Student: The target is a phage integrase from Alphaproteobacteria, or possibly one domain of it.

Its sequence is: MPVSAPMPKPRMVKKTTKAPKAQPLMLSGALKRFVLDNPHASADTKKATQRAVDLFLQAFGDAPVSIIGGEKAGAFRDLLFSLPASLGKRKSSLTLEEEAQRAREEGLPTLSGKSVKNHMMRLSALWNQLHQREQITRNPWTGWNFENGQKTVRRSWTTKELALLASAS

The starting binder is a nanobody: EVQLLESGGGEVQPGGSLRLSCAASGFTLPNYAMSWYRQAPGKQREWVSVIAFRDHTWYAESVKGRFTISRDNAKNTLYLQMSSLRAEDTAVYYCAKFEYLRGDVSLYWGQGTLVTVKP

Predicted complex (target, then binder):
């Protein structure tokens, strides 16, 4: 039986001369704000933005938007290049790591540079809105090269290396 | 059913160290992003650290350089190594599994383990 303990509400010492203590804006909160703040955005725009954030959250968990920088943006780009092109076309109970492993082991086509670029651009648009609201100081989603996952620019993990990592688990 | 069981809390002096553990069952821990959160008395629960896809890690600024998140895949266990502890680190520490599926956020929490850093 899961224990569902009520979380105690924080009891704040109120200082009427100071602004309330700010909580960091988490990425999941930023997504919710984006959806609420853009009621006239097309359904396709909202769905694509949600999809890109969902993939990030599934892979990296939730984190303050202020600390998601170039290192994590690059890691997300590399993750996207490892995922099967068929991702999301059928119902699946697999995690992203399992999807990436299946693509590697079965030799499936992975996401194209265009698909990876589209996800990164959706995050860039979100960060532009965050920057406009002074929630971040730099947009880490710009300036990336999306042809690297094709052949000659940078080596991805080989199928052998990924298989070795999975078997060591 | 997902279960998370934290342990390793206790009392330490400032500057001391503790290692927290979170034993997971009902899922394969390395396939998910796993986090530590903490809640000091009278305050809201706050994020501390995450270990994610292919062992990417990141940390709240207040703990960066002092805390290390890790996991042992064979034991299905998440760890938080805490060093250079300060009074402000006193809190109940929670292991969390984040799952975000089709607009639903599912957060699975353990019971927590208390860390007390003596003043």
């Amino acid at each position: 039986m899961p224990v569902s303990a009520p979380m105690p509400k924080p009891r704040m010492v109120k200082k009427t001369t100071k602004a309330p203590k700010a909580q960091p804006l988490m990425l999941s909160g930023a997504l919710k704000r984006f959806v609420l703040d853009n009621p006239h955005a097309s359904a396709d725009t909202k769905k694509a933005t949600q999809r890109a954030v969902d993939l990030f959250l599934q892979a990296f968990g939730d984190a303050p938007v202020s600390i998601i920088g170039g290192e994590k943006a690059g890691a997300f780009r590399d993750l996207l290049f490892s995922l099967p092109a068929s991702l999301g076309k059928r119902k699946s109970s697999l995690t992203l790591e399992e999807e990436a492993q299946r693509a590697r082991e079965e030799g499936l086509p992975t996401l194209s540079g265009k698909s990876v670029k589209n996800h990164m651009m959706r995050l860039s648009a979100l960060w532009n809105q965050l920057h406009q609201r002074e929630q971040i100081t730099r947009n880490p989603w710009t300036g990336w090269n999306f042809e690297n996952g094709q052949k000659t620019v940078r080596r991805s993990w080989t199928t052998k290396e990924l298989a070795l990592l999975a078997s060591a688990s | 059913e997902v279960q998370l069981l934290e342990s390793g809390g206790g009392e330490v002096q400032p500057g001391g160290s503790l290692r927290l553990s979170c034993a997971a069952s009902g899922f394969t821990l390395p396939n998910y992003a796993m986090s530590w959160y903490r809640q000091a008395p009278g305050k809201q629960r706050e994020w501390v650290s995450v270990i994610a896809f292919r062992d990417h890690t990141w940390y709240a600024e207040s703990v960066k350089g002092r805390f290390t998140i890790s996991r042992d895949n064979a034991k299905n266990t998440l760890y938080l190594q805490m060093s250079s502890l300060r009074a402000e680190d006193t809190a109940v520490y929670y292991c969390a599994k984040f799952e975000y599926l089709r607009g639903d956020v599912s957060l699975y929490w353990g019971q927590g383990t208390l860390v007390t850093v003596k003043p």

Where does it sit?

Tutor: On a largely helical site, centred on the target's L57 to P64 and flanked by its acidic D54, E97 and E98. Numbering runs sequentially along each chain, not by an antibody scheme. Every structure and every verdict on binding here is a prediction, not a measurement.

Student: Each trial is compared with the best design so far, the reference. The first combines A33W, F53I and F98Y. A33 in CDR1 grazes target Q58 to G61. F53 in CDR2 rests against target A59, F60, L79 and E97, and F98 in CDR3 against target L57, G61 and D62. Harmful or helpful?

Tutor: Very harmful, the predictions say. No reliable pose emerges. Tryptophan may be too large for alanine's space, but any of the three substitutions could be responsible.

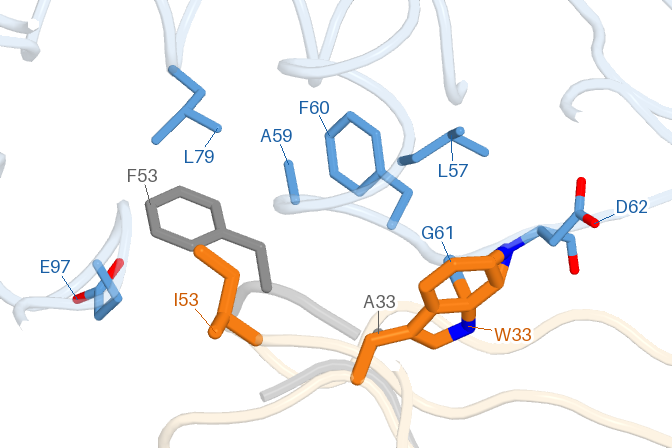
A33W and F53I, with old side chains gray, new ones orange and target residues, including A59, F60 and L79, blue. Each close-up shows one of several predicted models, with close polar atoms joined by dashes; the discussion ignores those that don't recur across predictions.

Student: Binder A52 and H56 both touch target F60, and H56 also reaches target K72 and A75. Binder R102 has no steady partner. Any binding penalty from A52V, H56N and R102Q?

Tutor: Yes, a large predicted penalty. The nanobody cannot be placed with confidence. Branched valine might crowd target F60, though that substitution isn't isolated.

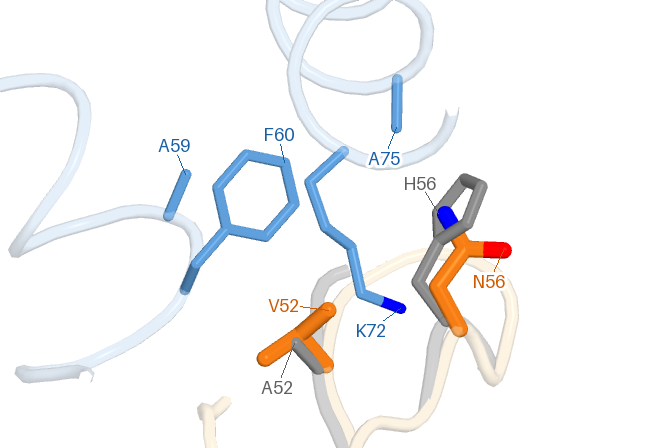
A52V and H56N beside target F60, K72 and A75.

Student: H56M replaces the same histidine, and G103N a CDR3 glycine that brushes target Q50. Does the pair gain affinity?

Tutor: No, predicted affinity is about unchanged, so the reference stays. In a shifted pose, methionine keeps target F60 and A75 but loses K72, while asparagine only skims target K32, V35 and Q50. The histidine ring seems dispensable.

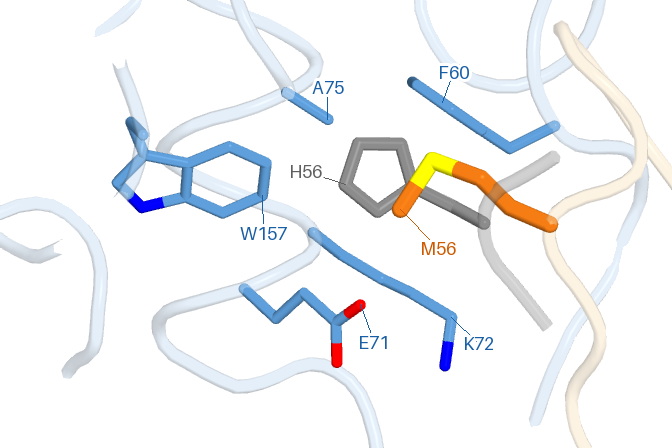
H56M near target F60, K72 and A75.

Student: A33T and F98W alter two side chains next to target G61. Where does that variant land relative to the reference?

Tutor: Below it, as modelled. Threonine hydrogen-bonds to the backbone of target Q58 and A59, but tryptophan keeps only target D62. The pose shifts, and binder N31 stops packing against target T95. The new bonds apparently don't repay the lost packing.

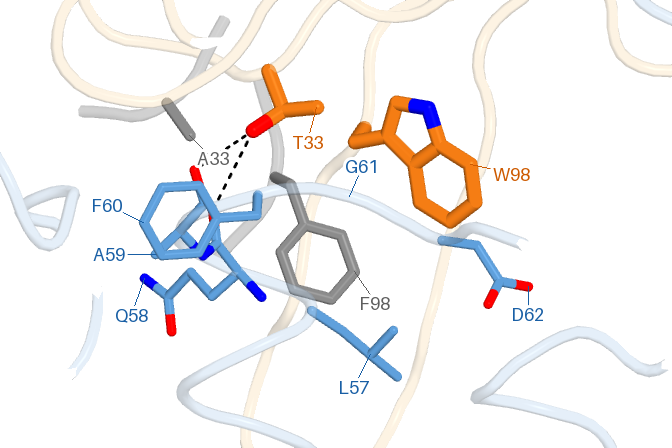
A33T and F98W along target L57 to D62.

Student: A33G removes the methyl near target F60, and Y100F takes the hydroxyl off a CDR3 ring lying against target D54 and L57. Is that harmful or helpful?

Tutor: Harmful, apparently, by a wide predicted margin. There is no trustworthy pose to inspect. Glycine may loosen CDR1, or the hydroxyl may be missed near target D54.

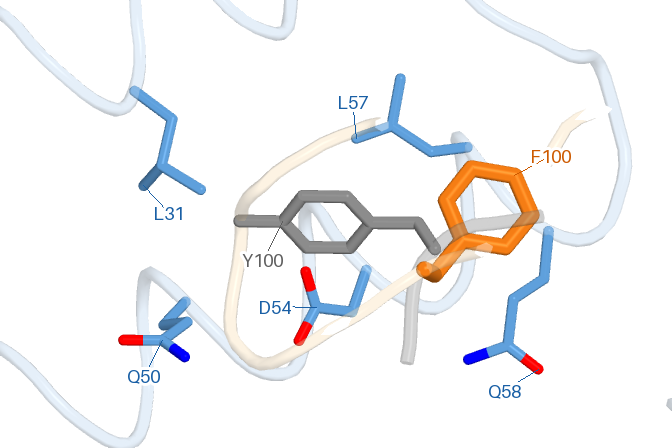
Y100F beside target D54, L57 and Q58.

Student: Any penalty from F53Y with H56V? Both original residues lean on target F60, and binder F53 shares a backbone hydrogen bond with target A59.

Tutor: None predicted, and no bonus either, so neither is kept. Tyrosine preserves the ring's contacts and adds a hydrogen bond to target S82, while valine touches target F60 and K72. The pose shifts and binder W58 loses target F60, so gains and losses may cancel.

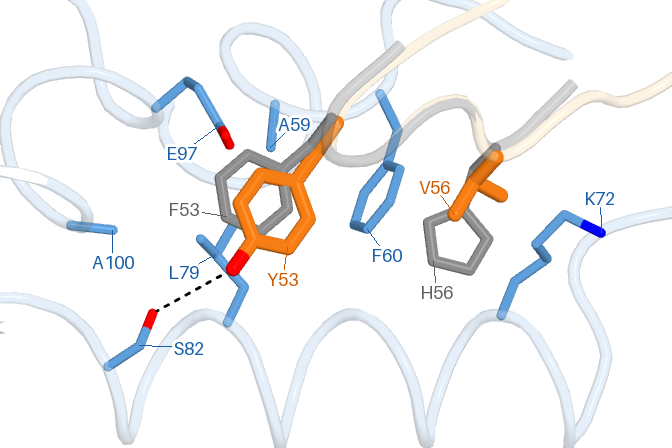
F53Y and H56V with target A59, F60, K72 and S82.

Student: A33F and F98W enlarge both residues near target G61. Is that a gain-of-affinity pair?

Tutor: No, it sharply reduces predicted affinity. No convincing complex forms. As with A33W, a ring at binder position 33 may collide with the target backbone, although both variants also change position 98.

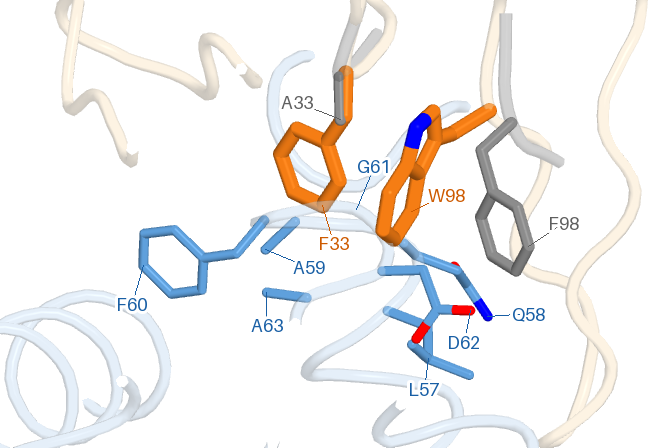
A33F and F98W laid onto the earlier design's pose, beside target L57 to A63.

Student: Binder W58 covers target F56, F60, A63, I67, I68 and K72, and binder Y100 meets target D54 and L57. Where does W58V with Y100I land?

Tutor: Far below the reference, in the predictions. Without a dependable pose, contacts can't explain the drop or assign it to either substitution.

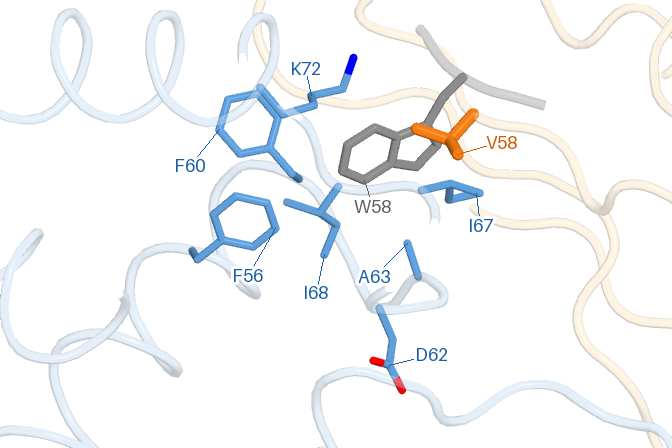
W58V among target F56, F60, I67 and K72.

Student: N31 in CDR1 touches target T95 and hydrogen-bonds to target E98. Is N31Y alone harmful or helpful?

Tutor: Helpful, by prediction, and it becomes the reference. The pose shifts, and tyrosine gives up the hydrogen bond but lies against target T95, E97 and E98. Broader packing may explain the gain in this setting.

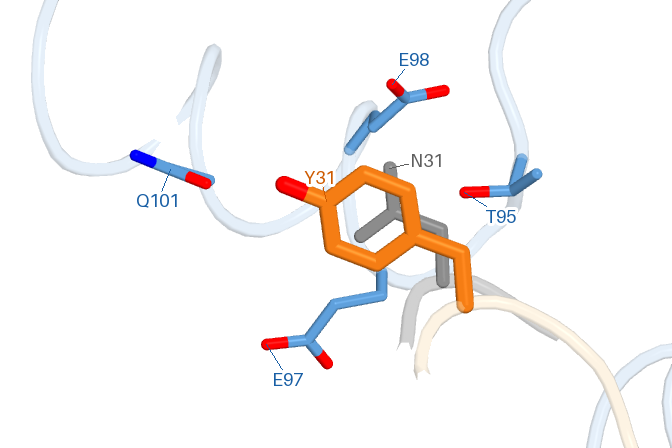
N31Y beside target T95, E97 and E98.

Student: Binder A33 now grazes target A59, F60 and G61, while binder F53 still rests on target A59, F60, L79 and E97. Any penalty from A33P with F53Y?

Tutor: None; it's a predicted bonus, and both carry forward. Proline nestles against target Q58, F60 and G61, and tyrosine keeps phenylalanine's contacts. Proline's compact ring may fill the gap and stiffen the loop, but the credit belongs to the pair.

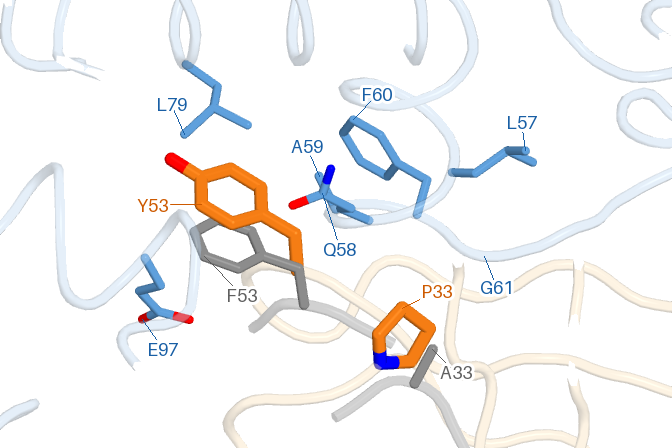
F53Y and A33P with target Q58, F60, G61 and L79.

Student: A52V enlarges the alanine on target F60, and R102Y replaces an arginine with no lasting contact. Does affinity improve?

Tutor: No, computed affinity falls steeply. The binder finds no reliable placement. Both variants containing A52V fare this way, which suggests a tight space, though neither tests it alone.

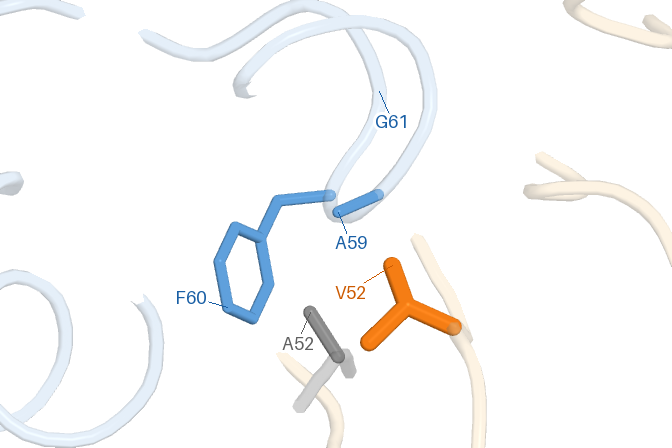
A52V next to target A59, F60 and G61.

Student: Next come W58A, F98Q and L101Y. The tryptophan covers target F56, F60, A63, I67 and K72, the phenylalanine meets target L57, G61 and D62, and the leucine has no steady partner. Where does this variant land?

Tutor: Above the reference, as modelled, so all three are kept. The new side chains make only glancing contacts: alanine with target I67, glutamine with target D62, tyrosine with target K91. Binder Y100 loses target D54, but the backbone of binder G103 now hydrogen-bonds to it, and framework W47 bonds to the backbone of target D62. Shedding two bulky rings may let the binder settle differently, though the contacts don't fully explain the gain.

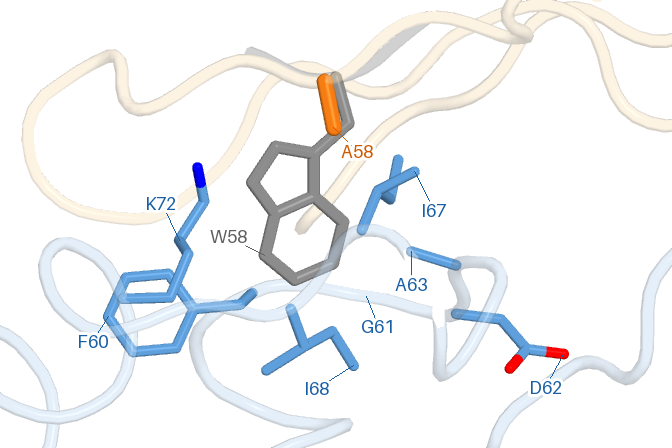
W58A near target F60, A63, I67 and K72.

Student: Binder Y31 now touches target T95 and E98. Is reverting it, Y31N, harmful or helpful?

Tutor: Neither, apparently: predicted binding is similar, and the reference keeps tyrosine. Asparagine trades the packing for a hydrogen bond to target E98. Tyrosine's earlier advantage seems to depend on the surrounding design.

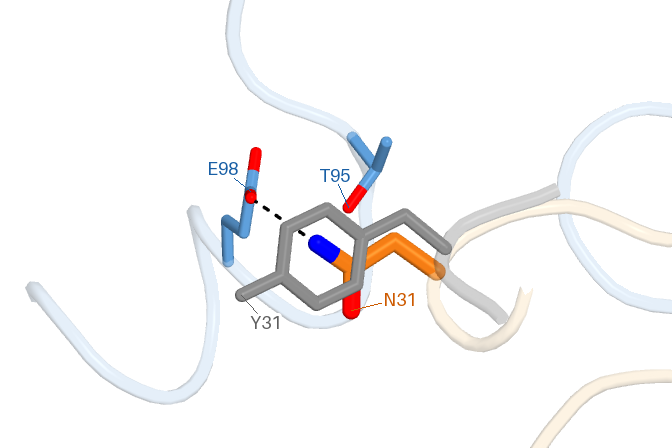
Y31N beside target T95 and E98.

Student: Now Y31N comes with Y100I, which replaces a ring resting on target L57 and Q58. Any penalty?

Tutor: None; predicted binding improves, and this is the new reference. Isoleucine contacts target D54, L57 and Q58, and asparagine touches target T95. Binder V105 gains target L57 and binder Q44 gains target Q23, while binder Y32 and P33 lose some packing. Since Y31N alone is neutral, Y100I probably drives the gain, perhaps by fitting CDR3 more snugly around target L57. It also appears in the poor W58V variant, so its companions matter.

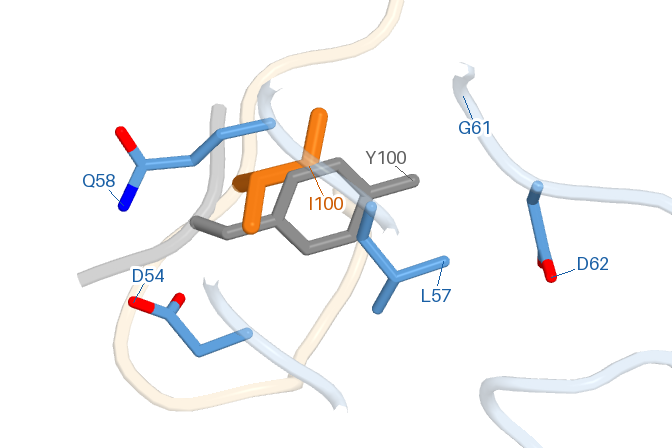
Y100I against target D54, L57 and Q58.

Student: Binder Q98 now hydrogen-bonds to the backbone of target D62, the backbone of binder R102 bonds to target D54, and binder V105 touches target S28, L57 and D62. Do Q98W, R102K and V105T gain affinity?

Tutor: No, they reduce predicted affinity. The pose shifts, and tryptophan touches target D62 without the bond. Lysine only brushes target K91, and threonine skims target D54 and L57. CDR1 regains some packing, but probably too little to offset two lost hydrogen bonds and valine's hydrophobic contact.

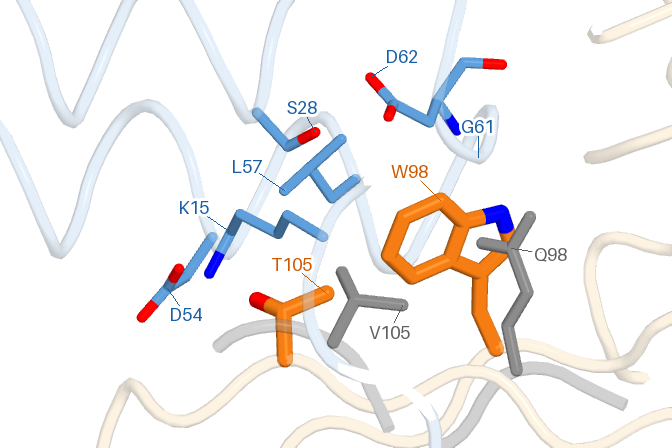
Q98W and V105T with target S28, L57 and D62.

Student: V50 in CDR2 only grazes target F60, G61 and D62. Where does V50S land?

Tutor: Below the reference, by prediction. Serine keeps just a faint contact with target D62. CDR1 gains contacts on balance, but binder W47 loses its bond to target D62 and binder Q44 loses target Q23. Valine may help seat its neighbours despite touching little itself.

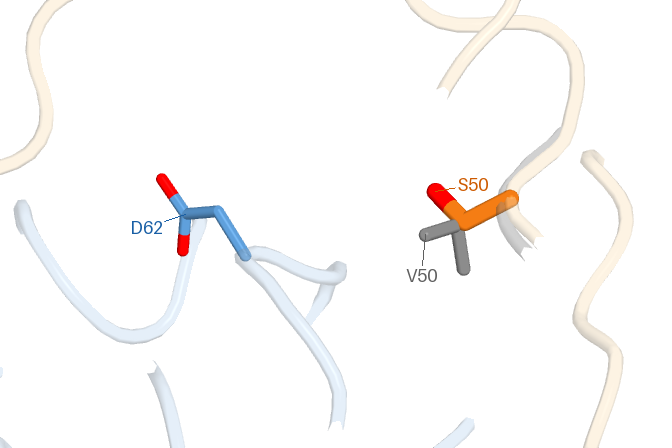
V50S near target D62, with the old binder laid onto the new pose.

Student: Binder I100 lies against target D54, L57 and Q58, and binder G103 bonds through its backbone to target D54. Is I100Y with G103K harmful or helpful?

Tutor: Harmful, the predictions suggest. Tyrosine misses target Q58, lysine only brushes target K32 and Q50, and binder positions 102 and 103 both lose their bonds to target D54. Glycine may allow a turn that lysine disfavors, and the returning tyrosine may contribute too.

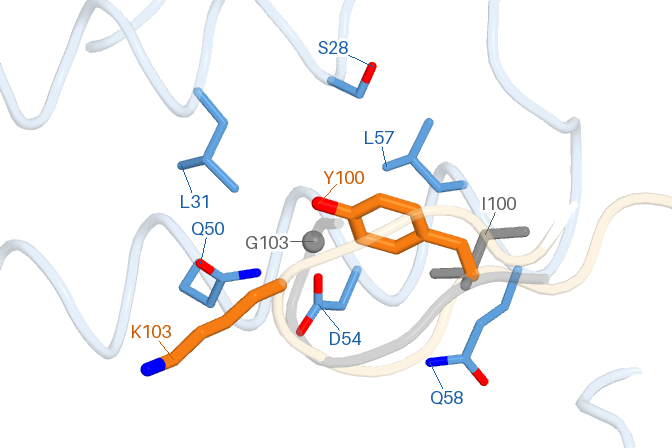
I100Y and G103K near target Q50, D54, L57 and Q58.

Student: Which design ranks best overall?

Tutor: The reference from the trial pairing Y31N with Y100I. Relative to the start it carries A33P, F53Y, W58A, F98Q, Y100I and L101Y. It is predicted to bind far better, with a confidently modelled interface.

Its sequence is: EVQLLESGGGEVQPGGSLRLSCAASGFTLPNYPMSWYRQAPGKQREWVSVIAYRDHTAYAESVKGRFTISRDNAKNTLYLQMSSLRAEDTAVYYCAKQEIYRGDVSLYWGQGTLVTVKP

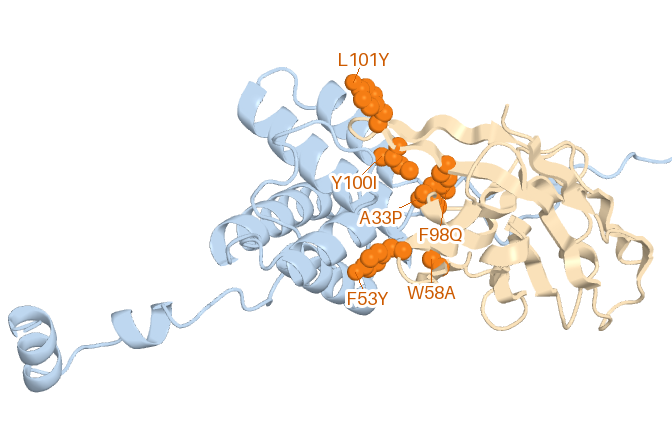
The whole final complex, with the target pale blue, the binder pale orange and side chains that differ from the start as orange spheres.

Student: So what does this target want from a binder?

Tutor: Around target A59 to G61, the predictions favor compact binder residues, proline at 33 and alanine at 52. Beside them goes an aromatic at 53, which covers target F60 and L79 and bonds backbone to backbone with target A59. Binder R54 adds a salt bridge to target E97.

At target D62, they favor hydrogen bonds to the backbone from binder Q98 and W47, with valine nearby at 50. That tryptophan also covers target M26, P64 and I67. At target L57, they favor the aliphatic binder residues I100 and V105, with glycine at 103 so that the CDR3 backbone can reach target D54.

Binder positions 31 and 56 look more tolerant, and 58 can be alanine alongside Q98 and Y101. The predictions disfavor serine at 50, and also variants with aromatics at 33, valine at 52, tryptophan at 98 or lysine at 103, although those four warnings rest on combined substitutions.